Side-chain replacements in a nanobody against a STAS-like domain

The target is a bacterial STAS-like domain-containing protein, possibly just one domain of it.

Target sequence: MLGTRDVATPLRDRVEHALDSSTGAVGVDFCQLLVTQSFMDEFLGVMILRRGPSVLDRVIFRNCNEDVKAAIQLVVAVRTRDYRESVASG

Starting nanobody, numbered sequentially rather than by an antibody scheme: QVQLVESGGGLVQAGGSLRLSCAASRRLSDFLYMAWFRQAPGKEREFVAKIGIYDGRTTYGDSVKGRFTISRDKGKNTVYLQMDSLKPEDTAVYYCAARLLIPDPSDEGRNTYWGQGTQVTVSS

Structure prediction before any mutation:
Amino acid sequence: MLGTRDVATPLRDRVEHALDSSTGAVGVDFCQLLVTQSFMDEFLGVMILRRGPSVLDRVIFRNCNEDVKAAIQLVVAVRTRDYRESVASG
Amino acid sequence: QVQLVESGGGLVQAGGSLRLSCAASRRLSDFLYMAWFRQAPGKEREFVAKIGIYDGRTTYGDSVKGRFTISRDKGKNTVYLQMDSLKPEDTAVYYCAARLLIPDPSDEGRNTYWGQGTQVTVSS
Repeated sequence: MLGTRDVATPLRDRVEHALDSSTGAVGVDFCQLLVTQSFMDEFLGVMILRRGPSVLDRVIFRNCNEDVKAAIQLVVAVRTRDYRESVASG
Repeated sequence: QVQLVESGGGLVQAGGSLRLSCAASRRLSDFLYMAWFRQAPGKEREFVAKIGIYDGRTTYGDSVKGRFTISRDKGKNTVYLQMDSLKPEDTAVYYCAARLLIPDPSDEGRNTYWGQGTQVTVSS
């Protein structure tokens, strides 16, 4: 079972490095992964808050089961809203 | 699998208005963004408008900025293009496009889909 920060952070760092090293899309494969909501928030939510929701245009999610899809959709909804509110207040 | 169905096109006099609709076969929260493009005969397809489903951010092509407005209705799984102050130059087939947030594995990982288009004709 995947945990939280210690597992999510290396994956996020790899994705962010790939994004910074190229202009194309970056695929993220969830095959054989059992992820928690907290994992998805640490991986994807932090990325959205750092870079803005436009980062999602360059990220392709692959091999997502229904639980992973639900986690992605929730994190995207919540953290996109948080990003917009932080930009508006700042 | 995603199906997009445009409607609302037709013939209108210059200066008039039309509202196009794009109904999606899936809930809008499945998409990252939806967009409108248009293509006049003999010309390349031109970007018209885009709306981010989650952030609500809109972007417009320079030729339509200030005259066209894109909006969404999540309850009806529909995106609209309100076209005001229409000009003969706006005559084209208008296409709806959508990008899935998570690609559909049953469609070979495709994430971008297009409707069949609706004709808009603006007479002088």

All structures and binding effects described here come from computation, not from measurement.

What happens when the starting nanobody receives p.Arg99Lys and p.Pro103Tyr? In CDR3, Arg99 hydrogen-bonds to the backbone of target Leu56, Asp57 and Val59, while Pro103 rests on target Ile60. The candidate is predicted to bind worse, so the start remains the running best. Lys99 keeps only the bond to Asp57, whereas Tyr103 adds contact with target Arg62 and a backbone bond to Phe61. Lysine's shorter reach may outweigh those gains, or the ring may fit poorly.

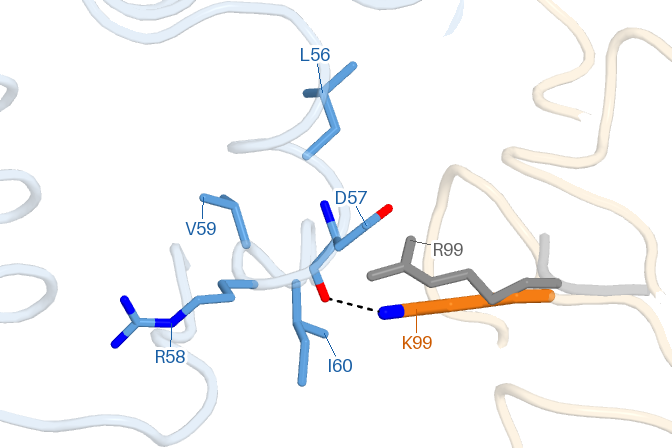
The site of p.Arg99Lys beside target Leu56 to Ile60, with the old side chain gray, the new one orange and target residues blue. Throughout, dashed lines are the polar contacts of just the one model drawn; the description keeps to bonds found in a majority of the models.

How does p.Arg99Lys fare alongside p.Arg57Ser, which replaces a CDR2 residue with no stable target contact? Predicted binding is about the same, and the running best stays. Lys99 again bonds only to target Asp57, Ser57 finds no partner, and binder Asp55 gains a backbone hydrogen bond to target Arg84. Either that gain compensates, or lysine costs little and the tyrosine was the previous candidate's main problem.

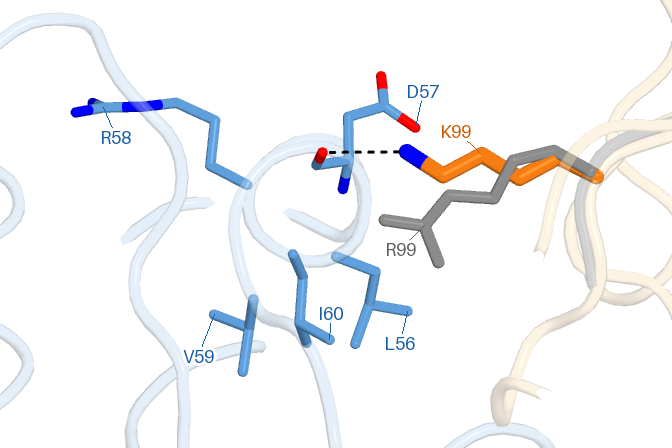
A close-up of p.Arg99Lys with target Leu56 to Ile60.

What follows from p.Tyr54Arg and p.Asp55Ala in CDR2? Tyr54 lies on helical target residues Val76, Ala77 and Thr80, and Asp55 grazes target Pro53, Thr80 and Arg84. The candidate is predicted to bind far worse, with no reliable placement on the target. Putting a charge on a largely nonpolar patch while removing an acid near Arg84 could explain this.

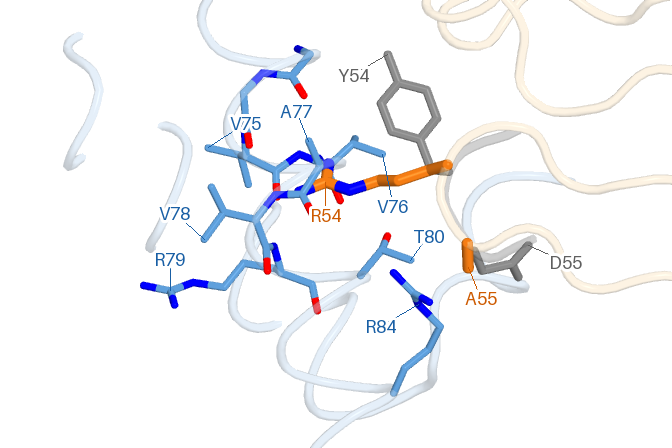
The replacements p.Tyr54Arg and p.Asp55Ala laid onto the earlier design's pose, near target Gln73 to Thr80 and Arg84.

Consider p.Leu32Ala with p.Leu101Val: what do smaller side chains do here? Leu32 in CDR1 touches target Leu56 and Asp57, and Leu101 sits against target Ile72, Gln73 and Val76. Modelled binding is far worse, and the complex becomes uncertain. Both replacements remove nonpolar bulk, probably leaving gaps, though their effects cannot be separated.

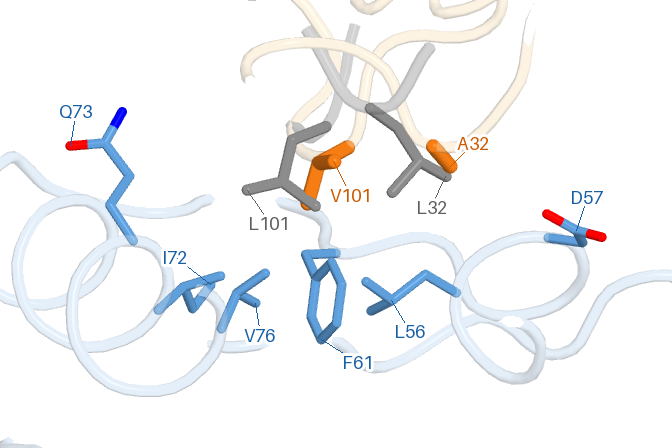
The replacements p.Leu101Val and p.Leu32Ala among target Leu56, Asp57, Phe61, Ile72, Gln73 and Val76.

What do p.Arg99Val and p.Pro103Ala do to the binder's contacts with the target backbone and Ile60, respectively? This pair is predicted to bind far worse. Val99 has no lasting contact, and Ala103 gains a backbone bond to target Phe61 but loses the packing against Ile60. Unlike arginine or lysine, valine has no side-chain hydrogen-bond donor, a likely part of the cost.

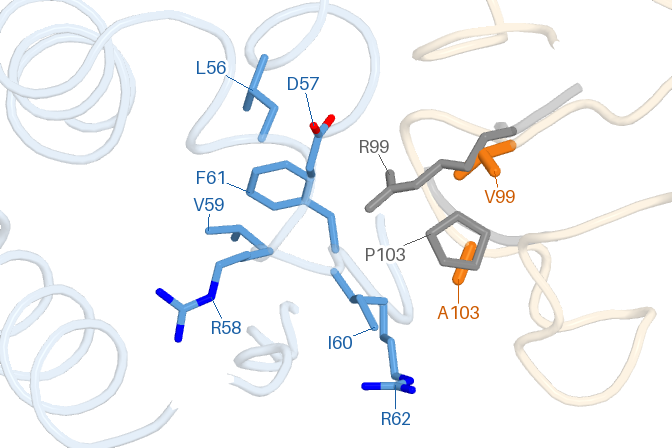
The replacements p.Arg99Val and p.Pro103Ala along target Leu56 to Arg62.

How does the interface respond to p.Asp30Ser and p.Ile102Leu? Asp30 in CDR1 hydrogen-bonds to target Gln73, and Ile102 nestles among target Phe61, Cys64, Lys69 and Ile72. The prediction is far worse binding. Ser30 loses its hold, and Leu102 trades Cys64 for Gln73. Leucine branches farther from the backbone than isoleucine and may fit this hollow less well.

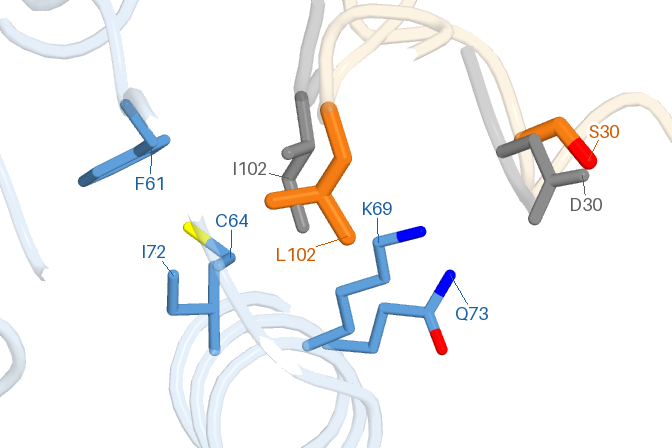
The replacements p.Ile102Leu and p.Asp30Ser with target Phe61, Cys64, Lys69, Ile72 and Gln73.

What about p.Asp30Phe and p.Leu32Phe, at CDR1's contacts with target Gln73 and with Leu56 and Asp57? The candidate is expected to bind far worse, and no dependable binding arrangement emerges. Phenylalanine cannot reproduce aspartate's hydrogen bond, and the rigid rings may crowd the interface.

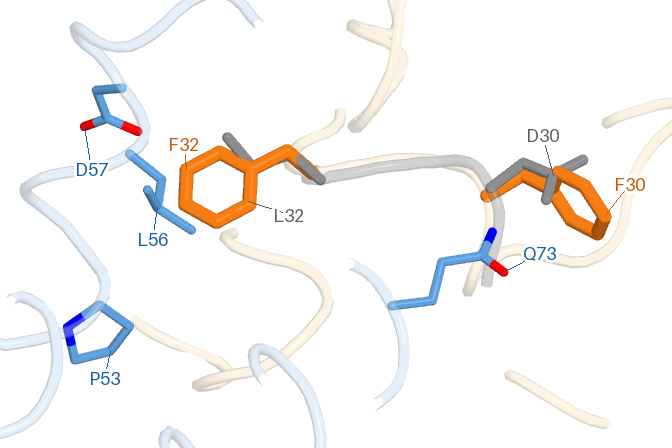
The replacements p.Leu32Phe and p.Asp30Phe near target Pro53, Leu56, Asp57 and Gln73.

What is the effect of p.Asp30Glu and p.Tyr33Leu? The first lengthens the acid bonded to target Gln73, and the second replaces a ring that brushes target Asp57. Predicted binding is worse. Both new residues only skim those partners, and binder Lys50 loses its salt bridge to target Asp57. Keeping the charge at position 30 may not be enough if the reach changes.

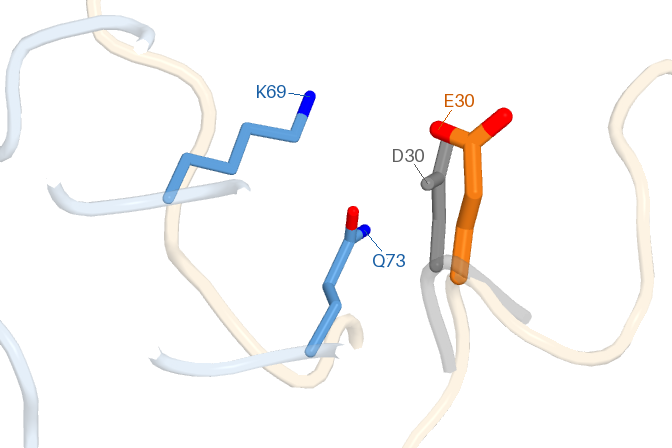
A close-up of p.Asp30Glu with target Lys69 and Gln73.

How do p.Arg27Asn and p.Tyr54Ile compare with the running best? Arg27 in CDR1 lightly touches target Gln73, and Tyr54 covers target Val76, Ala77 and Thr80. The candidate is predicted to bind worse. Asn27 makes no regular contact, Ile54 reaches only Val76, and binder Asp30 loses its bond to Gln73. A compact aliphatic group seems to cover this helix less well than a broad ring.

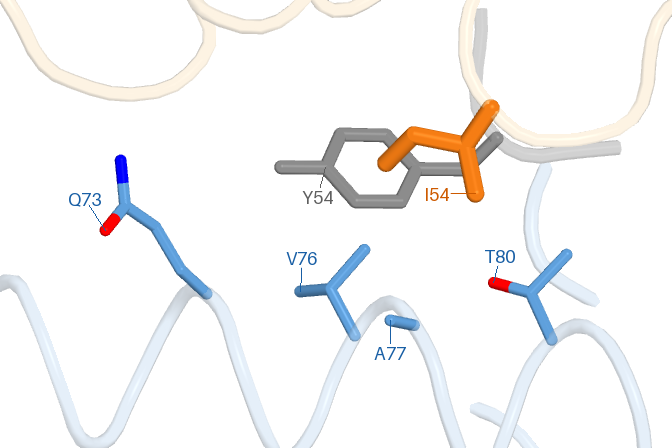
A close-up of p.Tyr54Ile with target Gln73, Val76, Ala77 and Thr80.

What if p.Leu32Tyr and p.Arg99Phe are combined, changing two residues that both meet target Leu56 and Asp57? Computed binding is far worse, with no trustworthy model of the complex. Phe99 cannot donate side-chain hydrogen bonds, and neighboring rings may compete for space.

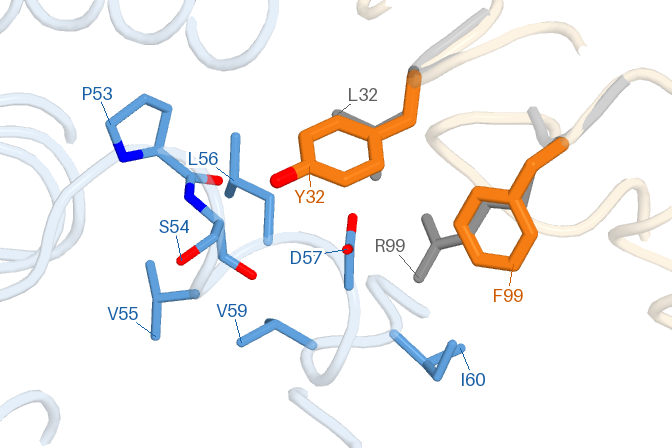
The replacements p.Leu32Tyr and p.Arg99Phe laid onto the earlier design's pose, near target Pro53 to Asp57, Val59 and Ile60.

Where do p.Asp55Tyr and p.Pro103Phe lead? Asp55 sits at the fringe of target Pro53, Thr80 and Arg84, and Pro103 leans on target Ile60. This candidate is predicted to bind far worse, and its position on the target is unresolved. The lost charge or the bulk of either ring could be responsible.

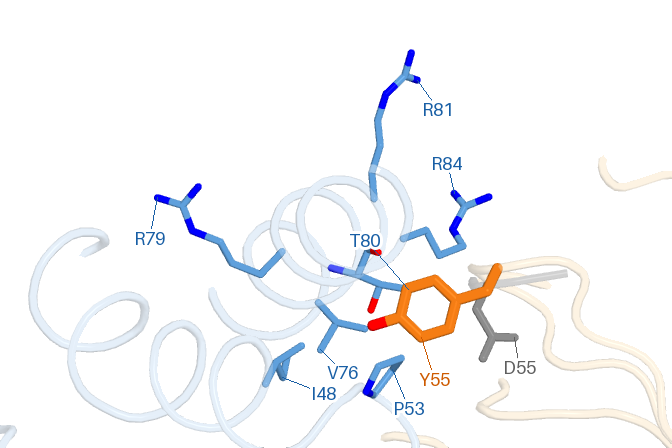
The replacement p.Asp55Tyr laid onto the earlier design's pose, with target residues including Pro53, Thr80 and Arg84.

What comes of p.Leu32Met and p.Asp55Ser? Methionine is a flexible substitute for the leucine on target Leu56 and Asp57, and serine removes the charge near target Arg84. Again the prediction is far worse binding, without a credible docked structure. Leucine's shape or aspartate's charge may matter more than their modest contacts suggest.

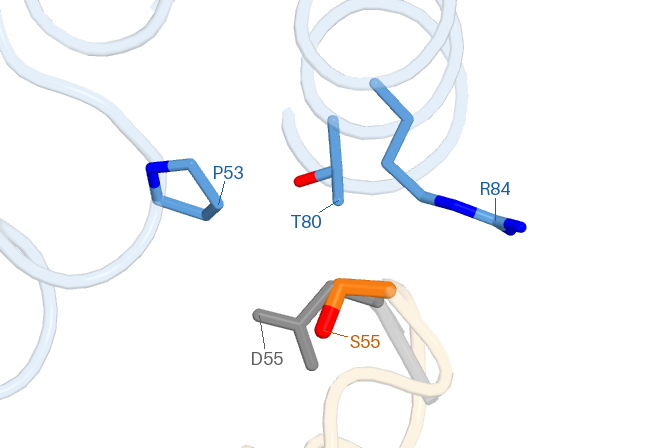
A close-up of p.Asp55Ser with target Pro53, Thr80 and Arg84.

What happens with p.Arg57Tyr in CDR2 and p.Pro105Tyr in CDR3, where neither old residue keeps contact with the target? The candidate is predicted to bind better and becomes the running best. Tyr57 lies against target Arg84, while Tyr105 touches target Arg62 and hydrogen-bonds to the backbone of Phe61 and Arg62. Binder Asp55 now forms a salt bridge with Arg84, although binder Asp30 loses its bond to target Gln73 and Tyr54 slips off target Thr80. Aromatic rings pair well with arginine, so widening the interface at these edges plausibly helps.

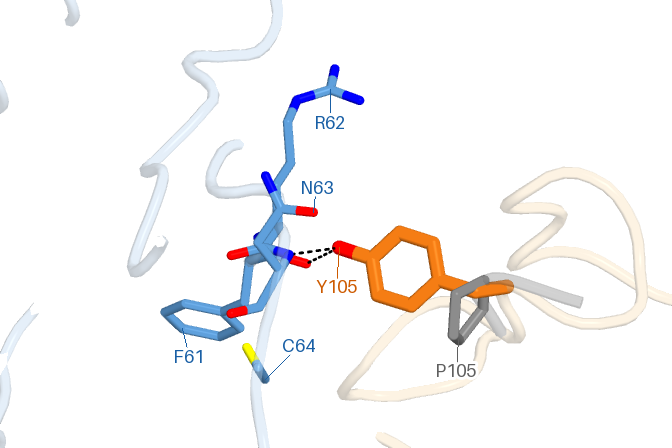
A close-up of p.Pro105Tyr with target Phe61, Arg62, Asn63 and Cys64.

With both tyrosines in place, what do p.Ile102Val and p.Asp107Glu do? Ile102 now contacts target Lys69 and Ile72, while Asp107 has no settled partner. Predicted binding is better, making this the running best. Val102 touches target Phe61 and Cys64 as well, and Glu107 remains unengaged. Binder Asp30 regains target Gln73 and Tyr33 settles onto target Asp57, but Tyr105 loses some contacts and binder Arg26 approaches the similarly charged target Lys69. Valine keeps isoleucine's early branch with less bulk and may seat more snugly, though an indirect effect of Glu107 is possible.

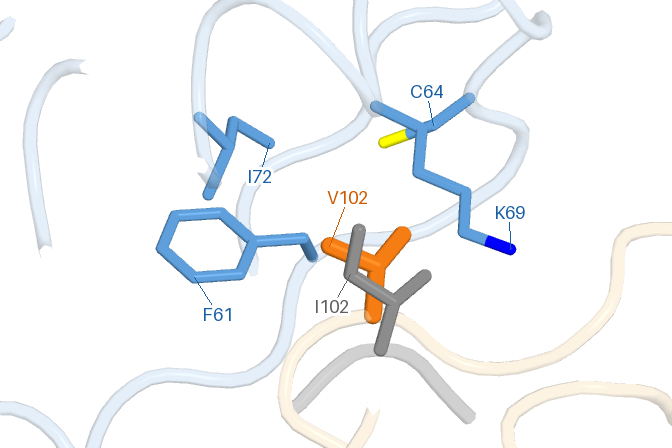
A close-up of p.Ile102Val with target Phe61, Cys64, Lys69 and Ile72.

What does adding p.Pro103Leu and p.Asn111Ile change? In the running best, Pro103 only grazes target Ile60 and Phe61, and Asn111 grazes Ile60. The candidate is predicted to bind better, and both replacements carry forward. Leu103 presses on target Ile60 and Arg62 and bonds backbone to backbone with Phe61. Ile111 remains marginal, while binder Arg99 gains packing against target Asp57. Proline lacks the backbone NH that other residues can offer a strand, but alanine and tyrosine also made this bond in candidates that fared worse, so leucine's fit probably matters too.

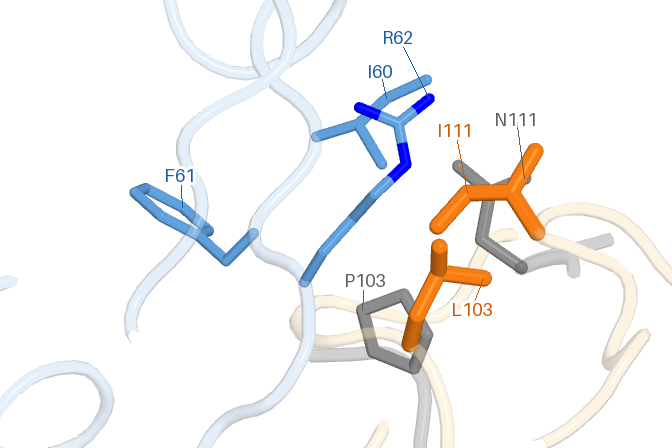
The replacements p.Pro103Leu and p.Asn111Ile beside target Ile60, Phe61 and Arg62.

How does the new running best take p.Leu103Phe and p.Ile111Asn? These put a ring at the contact with target Ile60, Phe61 and Arg62 and restore the asparagine near Ile60. Modelled binding is far worse. Phe103 keeps Ile60 and the backbone bond but loses Arg62, and binder Tyr33 leaves target Asp57. Since Asn111 was present in every earlier running best, the ring is the likelier cause.

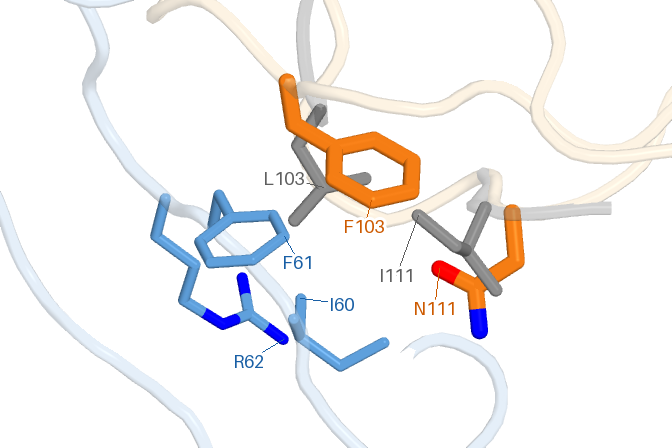
The replacements p.Leu103Phe and p.Ile111Asn beside target Ile60, Phe61 and Arg62.

What results from p.Asp30Val and p.Tyr54Leu? Asp30 now forms a salt bridge with target Lys69, and Tyr54 rests on target Val76 and Ala77. The candidate is predicted to bind worse. Val30 has no steady partner, while Leu54 keeps both contacts and adds target Gln73. Binder Asp104 also gains contacts with target Arg62 and Asn63, but losing the salt bridge and the ring may cost more.

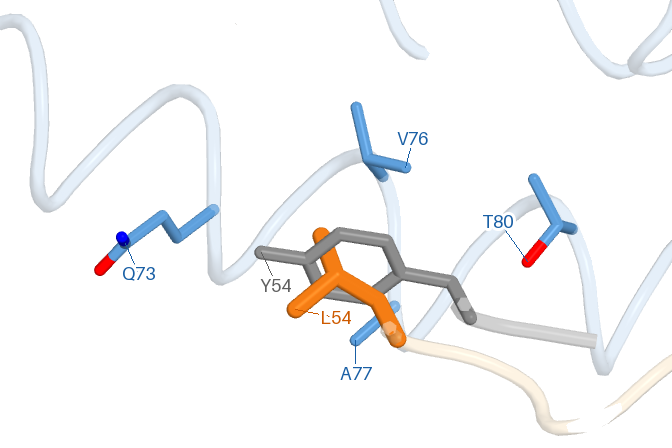
A close-up of p.Tyr54Leu with target Gln73, Val76, Ala77 and Thr80.

How do p.Leu101Ile and p.Leu103Phe fare together? Leu101 sits on target Ile72, Gln73 and Val76, and Leu103 lies along target Ile60 to Arg62. The prediction is far worse binding. Phe103 retains leucine's contacts, but Ile101 hardly reaches the target, and binder Asp30, Tyr33 and Arg99 all lose interactions. As with valine earlier, branching next to the backbone may be unsuitable at position 101, although Phe103 could share the blame.

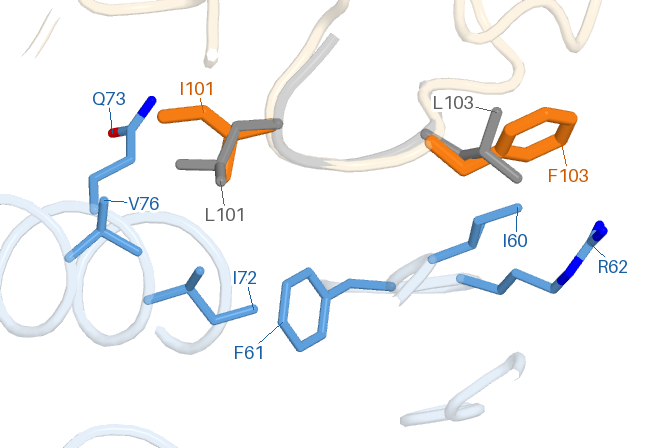
The replacements p.Leu103Phe and p.Leu101Ile with target Ile60 to Arg62, Ile72, Gln73 and Val76.

What about p.Asp30Ser and p.Ile111Arg, replacing the partner of target Lys69 and a light contact with target Ile60? This candidate is predicted to bind worse, leaving the running best unchanged. Ser30 merely brushes target Gln73. Arg111 packs against Ile60 and bonds to the backbone of target Leu56, Asp57 and Val59, and binder Arg99 gains a salt bridge to Asp57. However, binder Lys50 and Asp55 lose their bridges to target Asp57 and Arg84, so the new contacts may simply displace more useful ones.

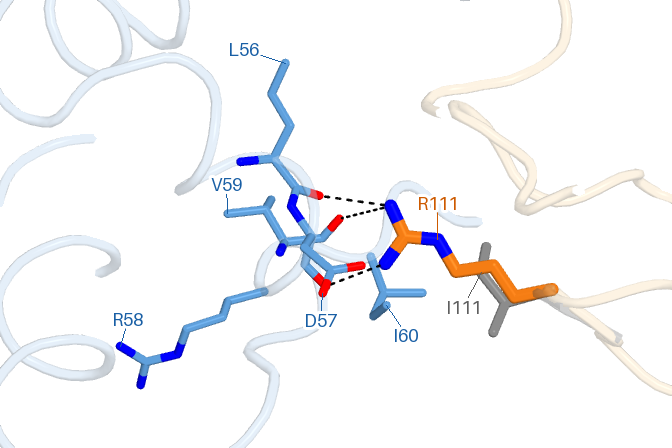
A close-up of p.Ile111Arg with target Leu56 to Ile60.

The best design overall carries p.Arg57Tyr, p.Ile102Val, p.Pro103Leu, p.Pro105Tyr, p.Asp107Glu and p.Asn111Ile. It is predicted to bind far better than the start, with a confidently modelled interface.

Final sequence: QVQLVESGGGLVQAGGSLRLSCAASRRLSDFLYMAWFRQAPGKEREFVAKIGIYDGYTTYGDSVKGRFTISRDKGKNTVYLQMDSLKPEDTAVYYCAARLLVLDYSEEGRITYWGQGTQVTVSS

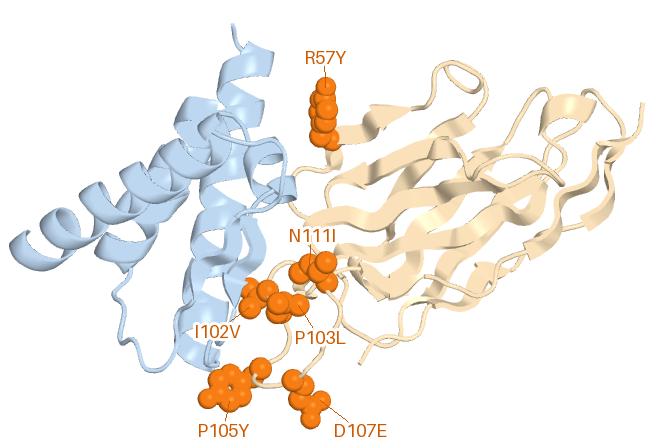
The whole final complex, with the target pale blue, the binder pale orange and the side chains that differ from the start as orange spheres.

The predictions favor an aliphatic core in CDR3: Leu101 on the target helix bearing Ile72, Gln73 and Val76, Val102 among target Phe61, Cys64, Lys69 and Ile72, and Leu103 along the target strand at Ile60 to Arg62. Binder Leu32 adds packing on target Leu56. Around this core they favor tyrosines, with binder Tyr54 on target Val76 and Ala77, Tyr57 on target Arg84, and Tyr105 ending up on target Asn63 and Cys64.

They also favor complementary polar groups: binder Asp30 for target Lys69, Asp55 for target Arg84, Lys50 for target Asp57, and a long hydrogen-bond donor such as Arg99 for the target backbone around Asp57. They disfavor rings at binder positions 32, 99 and 103, valine or isoleucine at 101, leucine at 102, and replacing Asp30, Tyr54 or Asp55. Because every replacement came with a partner, these preferences are inferences, firmest where several candidates agree.